Scientist: This site on the NADP-reducing hydrogenase subunit HndA, from Planctomycetota, mixes aromatic and aliphatic side chains with charged ones. How can a helical minibinder cover the oily surface while giving the charges suitable partners?

The target is: MAERILTDKMIEEIRAFIPRYPSKQAVTVPALHIVNEHLRCVPRQAVVEIAQILELHPSQVQDTLTFYGYFKQDAPGGKCRVWVCRSIACALRGADELLEHLEHKLHVKAGETTPDGRISLEYAECLGACEHAPCILANDDLHQSVSPEQAEQLVASVK

The starting binder is: SREREIRLHRLFYYYLLDQLETKKEAPSRKEYVMYSQEVRKAARVQSPEEMRRIIRLLKEVMEAQGDPERMRRIKEEIRRILRELLQ

Modelled complex:
């Protein structure tokens, strides 16, 4: 018997989207965001529960989740998700070396989360700010023209 | 499949439109990364022109923050895209 994951508040938040969308299936994306905001991942049981609320087959919800690699499923993402830009402009300005520097400092590979749960290290093909390469995004804070030293300070400052 | 891709793109556009209508804000940089990265990944297999359309649209939304007339035109473009995807 699977343990219930969605709280009554989360269910209410998901149901609040239904009137604004053309179908319950269209509510899948905001439902995934609600779960991710609370848990920093979307566990398999949450997929089942979203499907029940939206009257979908769980495979329909999982398919949407898998399409958006942003959502982690098996374990929570870090409290701070750090994306290193790997656009062409950023690559020419040392972004790959910057990513490797952080991998070494944090002892993780891109796509992984530090064991203490503080940092998820990611790469992105574009952060939308390539004229100021190289760029790092830490949650919603964009950092431009970042040196390896500045990147180290950034990740060290995350609680 | 093409039908699956169309369905998933529709889900994205509905969410984007709802965010723009209810919050009157551009998506966060984090959301921009989420959508653009996954659309780019999916489009390498199925729909390069749709990837370019979505990426251009996301950039336009980010640039239109604080510009109501530009944002209105973007919302109309999203509505037009949704009508096309239903056909």
């Amino acid at each position: 018997m699977a343990e219930r994951i969605l709280t009554d508040k989360m269910i209410e938040e998901i149901r609040a989207f239904i009137p604004r969308y053309p179908s319950k299936q269209a509510v899948t994306v905001p439902a995934l965001h609600i779960v991710n905001e609370h848990l920093r991942c979307v566990p398999r049981q949450a997929v089942v529960e979203i499907a029940q609320i939206l009257e979908l087959h769980p495979s329909q919800v999982q398919d949407t989740l898998t399409f958006y690699g942003y959502f982690k499923q098996d374990a929570p993402g870090g409290k701070c998700r750090v994306w290193v830009c790997r656009s062409i402009a950023c690559a020419l300005r040392g972004a790959d070396e910057l990513l490797e520097h952080l991998e070494h400092k944090l002892h993780v590979k891109a796509g992984e989360t530090t064991p203490d749960g503080r940092i998820s290290l990611e790469y992105a093909e574009c952060l939308g700010a390539c004229e100021h390469a190289p760029c790092i995004l830490a949650n919603d804070d964009l950092h431009q023209s970042v040196s390896p030293e500045q990147a180290e300070q950034l990740v060290a400052s995350v609680k | 499949s093409r039908e699956r891709e169309i369905r998933l793109h529709r889900l994205f556009y509905y969410y984007l439109l709802d965010q723009l209508e209810t919050k009157k804000e551009a998506p966060s940089r984090k959301e921009y990364v989420m959508y653009s990265q996954e659309v780019r990944k999916a489009a390498r297999v199925q729909s390069p022109e749709e990837m370019r359309r979505i990426i251009r649209l996301l950039k336009e939304v980010m640039e239109a923050q604080g510009d109501p007339e530009r944002m209105r035109r973007i919302k109309e473009e999203i509505r037009r895209i949704l009508r096309e995807l239903l056909q």

Colleague: None of these binders has been made or assayed, so every structure and binding effect is a prediction. Each mutant is compared with the parent, the best design up to that point.

Scientist: What does Tyr35→Lys + Gln37→Asp do in the binder's second helix?

Colleague: The calculation strongly disfavors it. In the parent, Tyr35 grazes target His33 and Tyr68, and Gln37 rests against target Ala124. The mutant cannot be placed reliably, and neither new charge can be blamed alone.

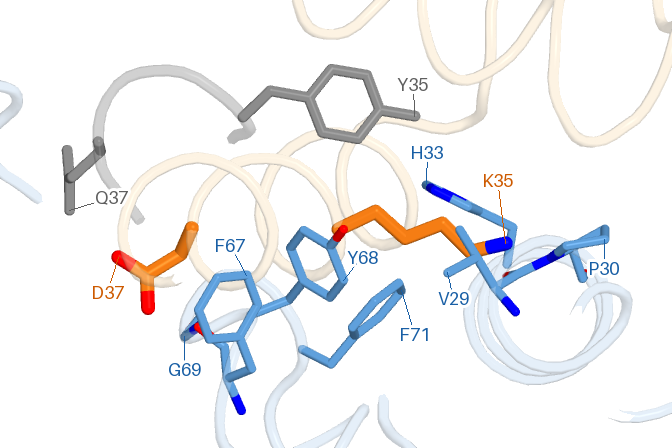
Tyr35→Lys + Gln37→Asp is overlaid on the parent's pose, with old side chains gray, new ones orange, and target residues including His33 and Tyr68 blue. Throughout, dashed lines are the polar contacts of just the one model drawn; a bond that most other predictions lack is treated as absent in the text.

Scientist: And Asp18→Gln, in the first helix?

Colleague: That mutant is far less likely to bind, by the model. Asp18 forms a salt bridge with target Arg20 and a hydrogen bond to target Tyr21. With the longer, neutral glutamine, no dependable pose emerges, suggesting that a short acid suits this spot.

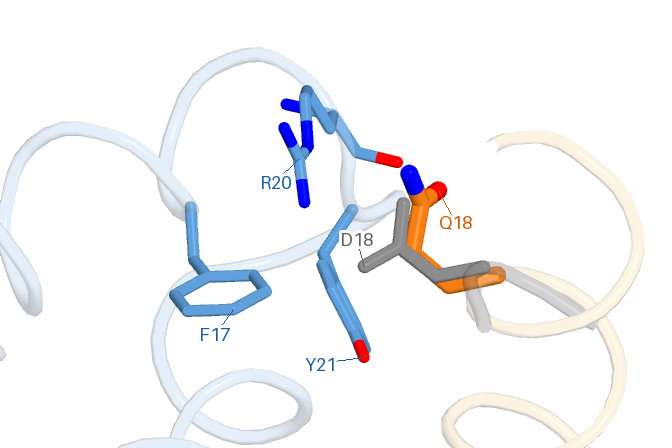
Asp18→Gln is shown with target Phe17, Arg20 and Tyr21.

Scientist: What about Arg4→Asn + Glu38→Lys?

Colleague: It is heavily disfavored. The parent's Arg4 pairs with target Asp63, while its Glu38 touches target Tyr68 and hydrogen-bonds to the Gly69 backbone. Removing one charge and reversing another leaves the placement uncertain, and either could be responsible.

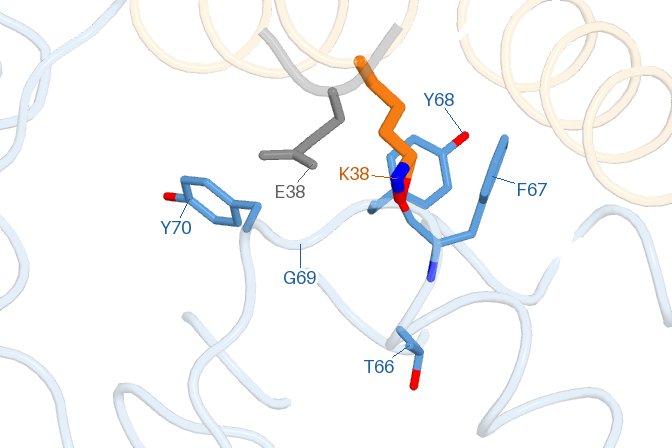
Glu38→Lys appears beside target Phe67, Tyr68 and Gly69.

Scientist: How does Tyr15→Met fare?

Colleague: Binding becomes much less likely, by the model. From the first helix, tyrosine covers target Val29, Pro30 and His33, of which methionine reaches only Val29. A flexible chain probably cannot replace the broad ring.

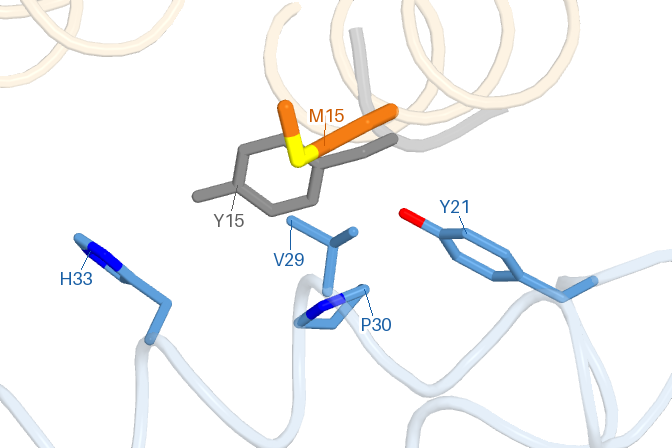
Tyr15→Met is shown with target Val29, Pro30 and His33.

Scientist: And Asp18→Leu + Thr22→Arg?

Colleague: The pair is strongly disfavored, with no trustworthy pose. Both original residues contact target Arg20. Leucine cannot form the salt bridge, and the added arginine might repel Arg20, though these effects aren't separated.

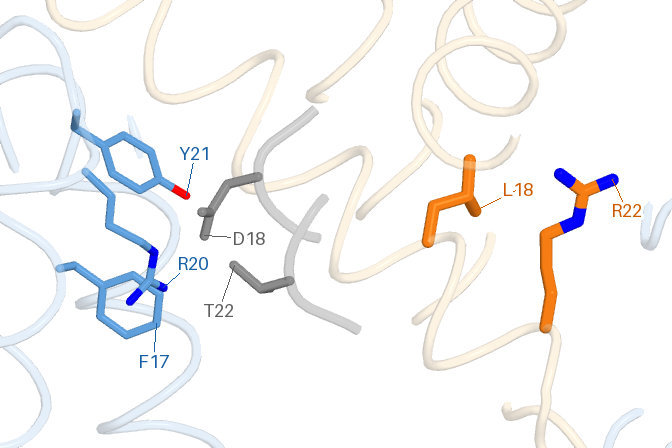
Asp18→Leu + Thr22→Arg is overlaid on the parent's pose near target Phe17, Arg20 and Tyr21.

Scientist: What happens with Tyr15→Leu?

Colleague: The model rates it far less likely to bind and cannot settle on its placement. Taken with methionine, this suggests that hydrophobicity alone is insufficient against target Val29, Pro30 and His33.

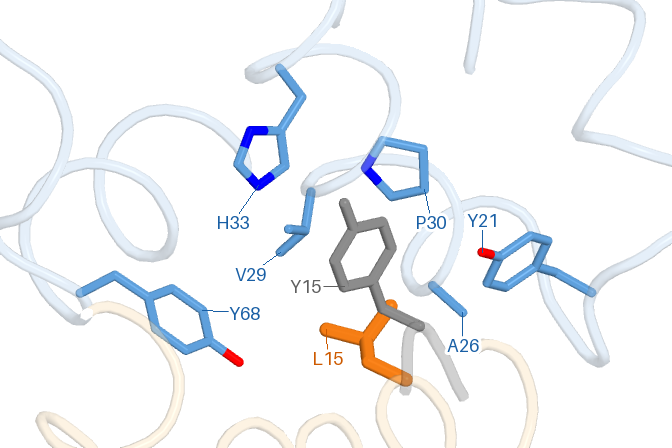
Tyr15→Leu appears among target Ala26, Val29, Pro30 and His33.

Scientist: What about Phe12→Trp + Glu38→Ser?

Colleague: The calculation favors it, and it becomes the parent. Tryptophan lies against target Tyr68, which phenylalanine only brushes. Serine gives up the hydrogen bond to target Gly69 but touches Phe67 and Tyr68. Better coverage of these rings may help, though neither change earns the credit alone.

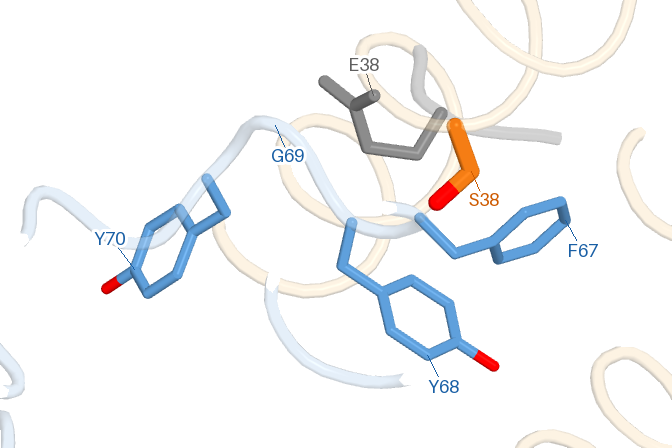
Glu38→Ser is shown with target Phe67, Tyr68, Gly69 and Tyr70.

Scientist: And His9→Pro, in the first helix?

Colleague: It is more likely to bind, by the model, and is carried forward. Both residues touch target Phe67. Elsewhere, binder Lys41 gains a hydrogen bond to that residue's backbone, and binder Lys59 gains a salt bridge with target Glu131, while binder Thr22 leaves target Arg20. Proline usually disturbs helices, so it may work here by shifting how the binder sits.

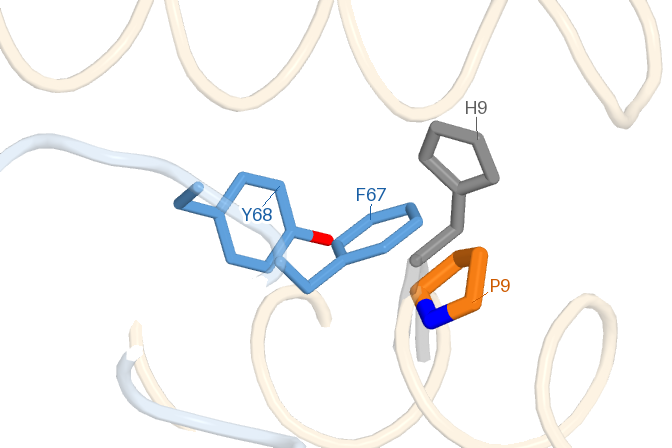
His9→Pro appears beside target Phe67 and Tyr68.

Scientist: How does Pro9→Met + Asp18→Gln compare?

Colleague: It is disfavored by a wide margin. Methionine still meets target Phe67. Glutamine stays against target Arg20 and Tyr21 but loses the salt bridge and hydrogen bond. Given its earlier result alone, Asp18→Gln is the likelier cause.

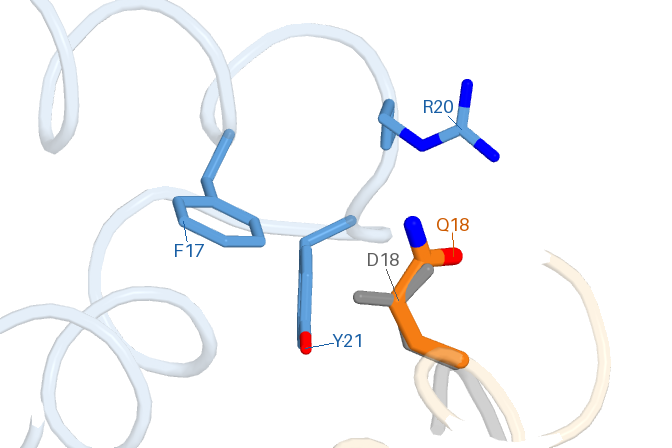
Asp18→Gln is drawn near target Phe17, Arg20 and Tyr21.

Scientist: What does Lys30→Arg do in the second helix?

Colleague: Predicted binding is essentially unchanged, so the parent stays. Lys30 hydrogen-bonds through its backbone to target Asp140. Arginine instead forms a salt bridge there and touches target Trp83, apparently an even trade.

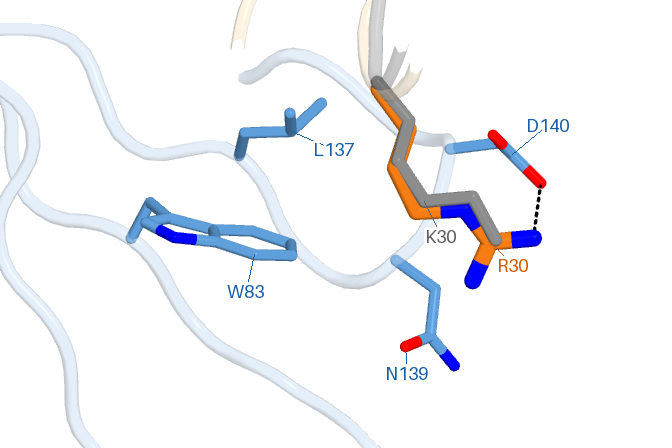
Lys30→Arg is shown with target Trp83, Leu137, Asn139 and Asp140.

Scientist: And Asp18→Glu + Tyr32→His?

Colleague: This mutant is much less likely to bind, by the model. Glutamate preserves the bonds to target Arg20 and Tyr21, and histidine still meets target Leu127 and Gly128, so the contacts don't explain it. The longer acid or the smaller ring could be at fault.

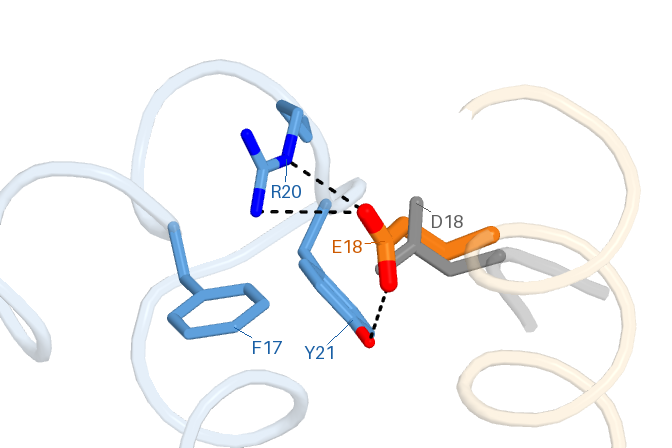
Asp18→Glu appears beside target Phe17, Arg20 and Tyr21.

Scientist: What about the reversal Ser38→Glu?

Colleague: It is neither favored nor disfavored, and serine stays. Both touch target Tyr68, and glutamate regains the hydrogen bond to the target's Gly69 backbone without evident benefit.

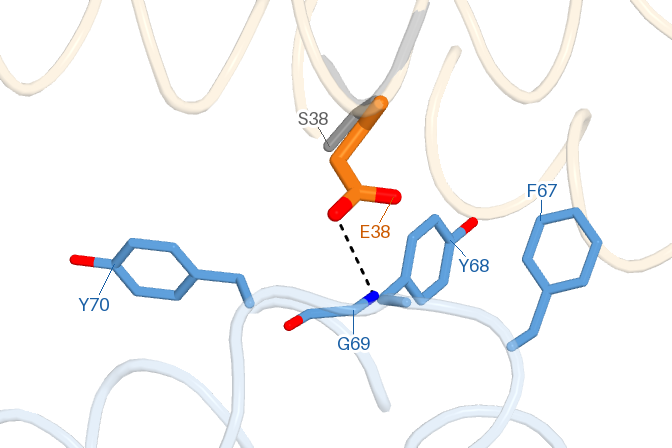
Ser38→Glu is drawn with target Phe67, Tyr68, Gly69 and Tyr70.

Scientist: How does Leu8→Asn fare in the first helix?

Colleague: It is about as likely to bind, by the model, so leucine remains. Asparagine keeps contact with target Thr64 and Phe67 and adds hydrogen bonds to target Asp63, Thr64 and Tyr68. These may merely repay the cost of taking an amide out of water.

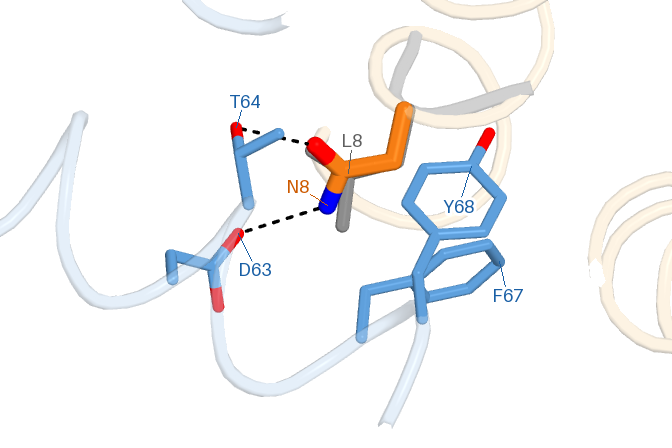
Leu8→Asn is shown with target Asp63, Thr64, Phe67 and Tyr68.

Scientist: And Lys30→His?

Colleague: The calculation has no real preference, and lysine stays. Histidine retains the backbone hydrogen bond to target Asp140 and adds one to target Tyr70. The position seems tolerant.

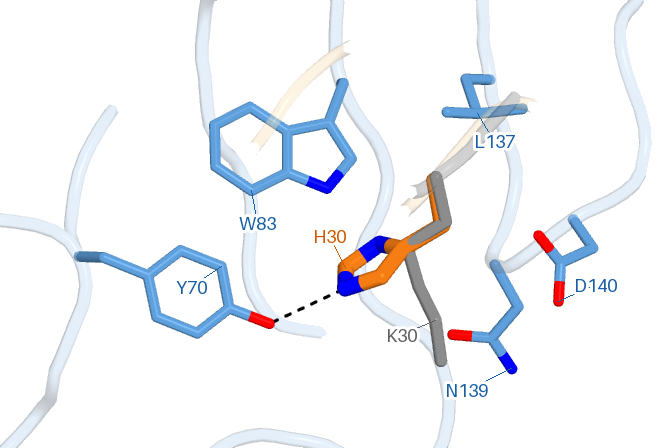
Lys30→His appears near target Tyr70, Trp83 and Asp140.

Scientist: What about the reversal Trp12→Phe?

Colleague: It is favored by the calculation and becomes the parent. Phenylalanine keeps contact with target Tyr68 but loses Val29. Binder Arg4 also loses its salt bridge to target Asp63, and binder Lys41 its hydrogen bond to target Phe67, so the contacts don't account for the gain.

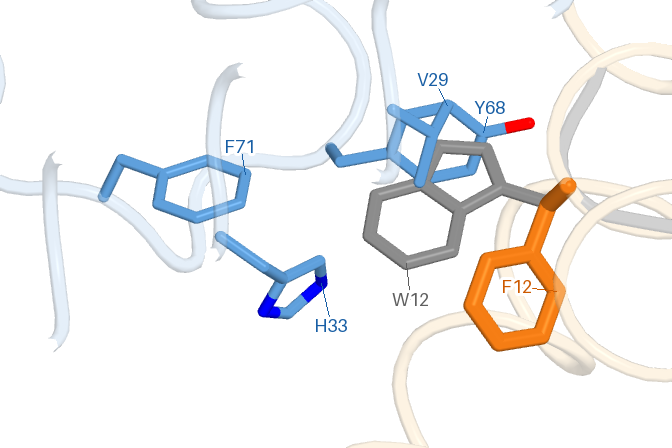
Trp12→Phe is shown with target Val29, His33, Tyr68 and Phe71.

Scientist: Which design is best overall?

Colleague: That last one, which differs from the start by His9→Pro + Glu38→Ser and is far more likely to bind, by the model. Only proline shows a benefit as a single change, since reversing the serine makes little difference.

Its sequence is: SREREIRLPRLFYYYLLDQLETKKEAPSRKEYVMYSQSVRKAARVQSPEEMRRIIRLLKEVMEAQGDPERMRRIKEEIRRILRELLQ

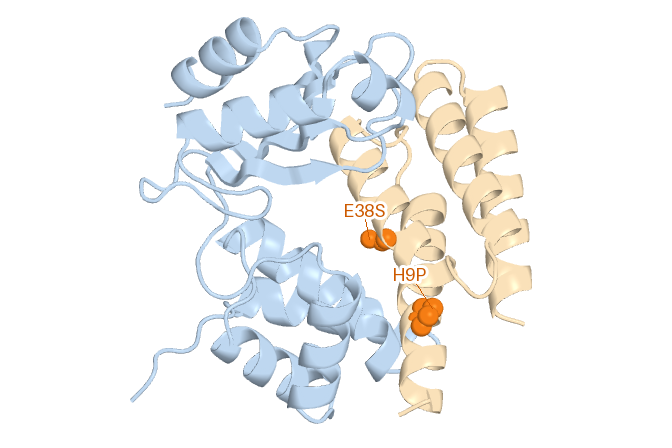
The final complex has the target pale blue and the binder pale orange, with His9→Pro and Glu38→Ser as orange spheres.

Scientist: So what does this target want from a binder?

Colleague: The predictions most clearly favor a short acid at binder position 18, facing target Arg20 and Tyr21, and tyrosine's broad ring at 15, across target Val29, Pro30 and His33. Beside target Phe67 and Tyr68, they prefer proline to histidine at 9 and, with proline present, phenylalanine to tryptophan at 12.

The binder's Tyr32 and Val33 cover target Leu127, while its Arg40 and Lys59 pair with target Glu125 and Glu131, although no single change tests these contacts. Binder positions 8, 30 and 38 tolerate some alternatives, but extra polar bonds there bring no predicted gain.

The calculations argue against aliphatic replacements for Tyr15 and against neutralizing Asp18. Lengthening that acid, adding charges at 35 and 37, or putting lysine at 38 also looks risky, though that evidence comes only from paired changes.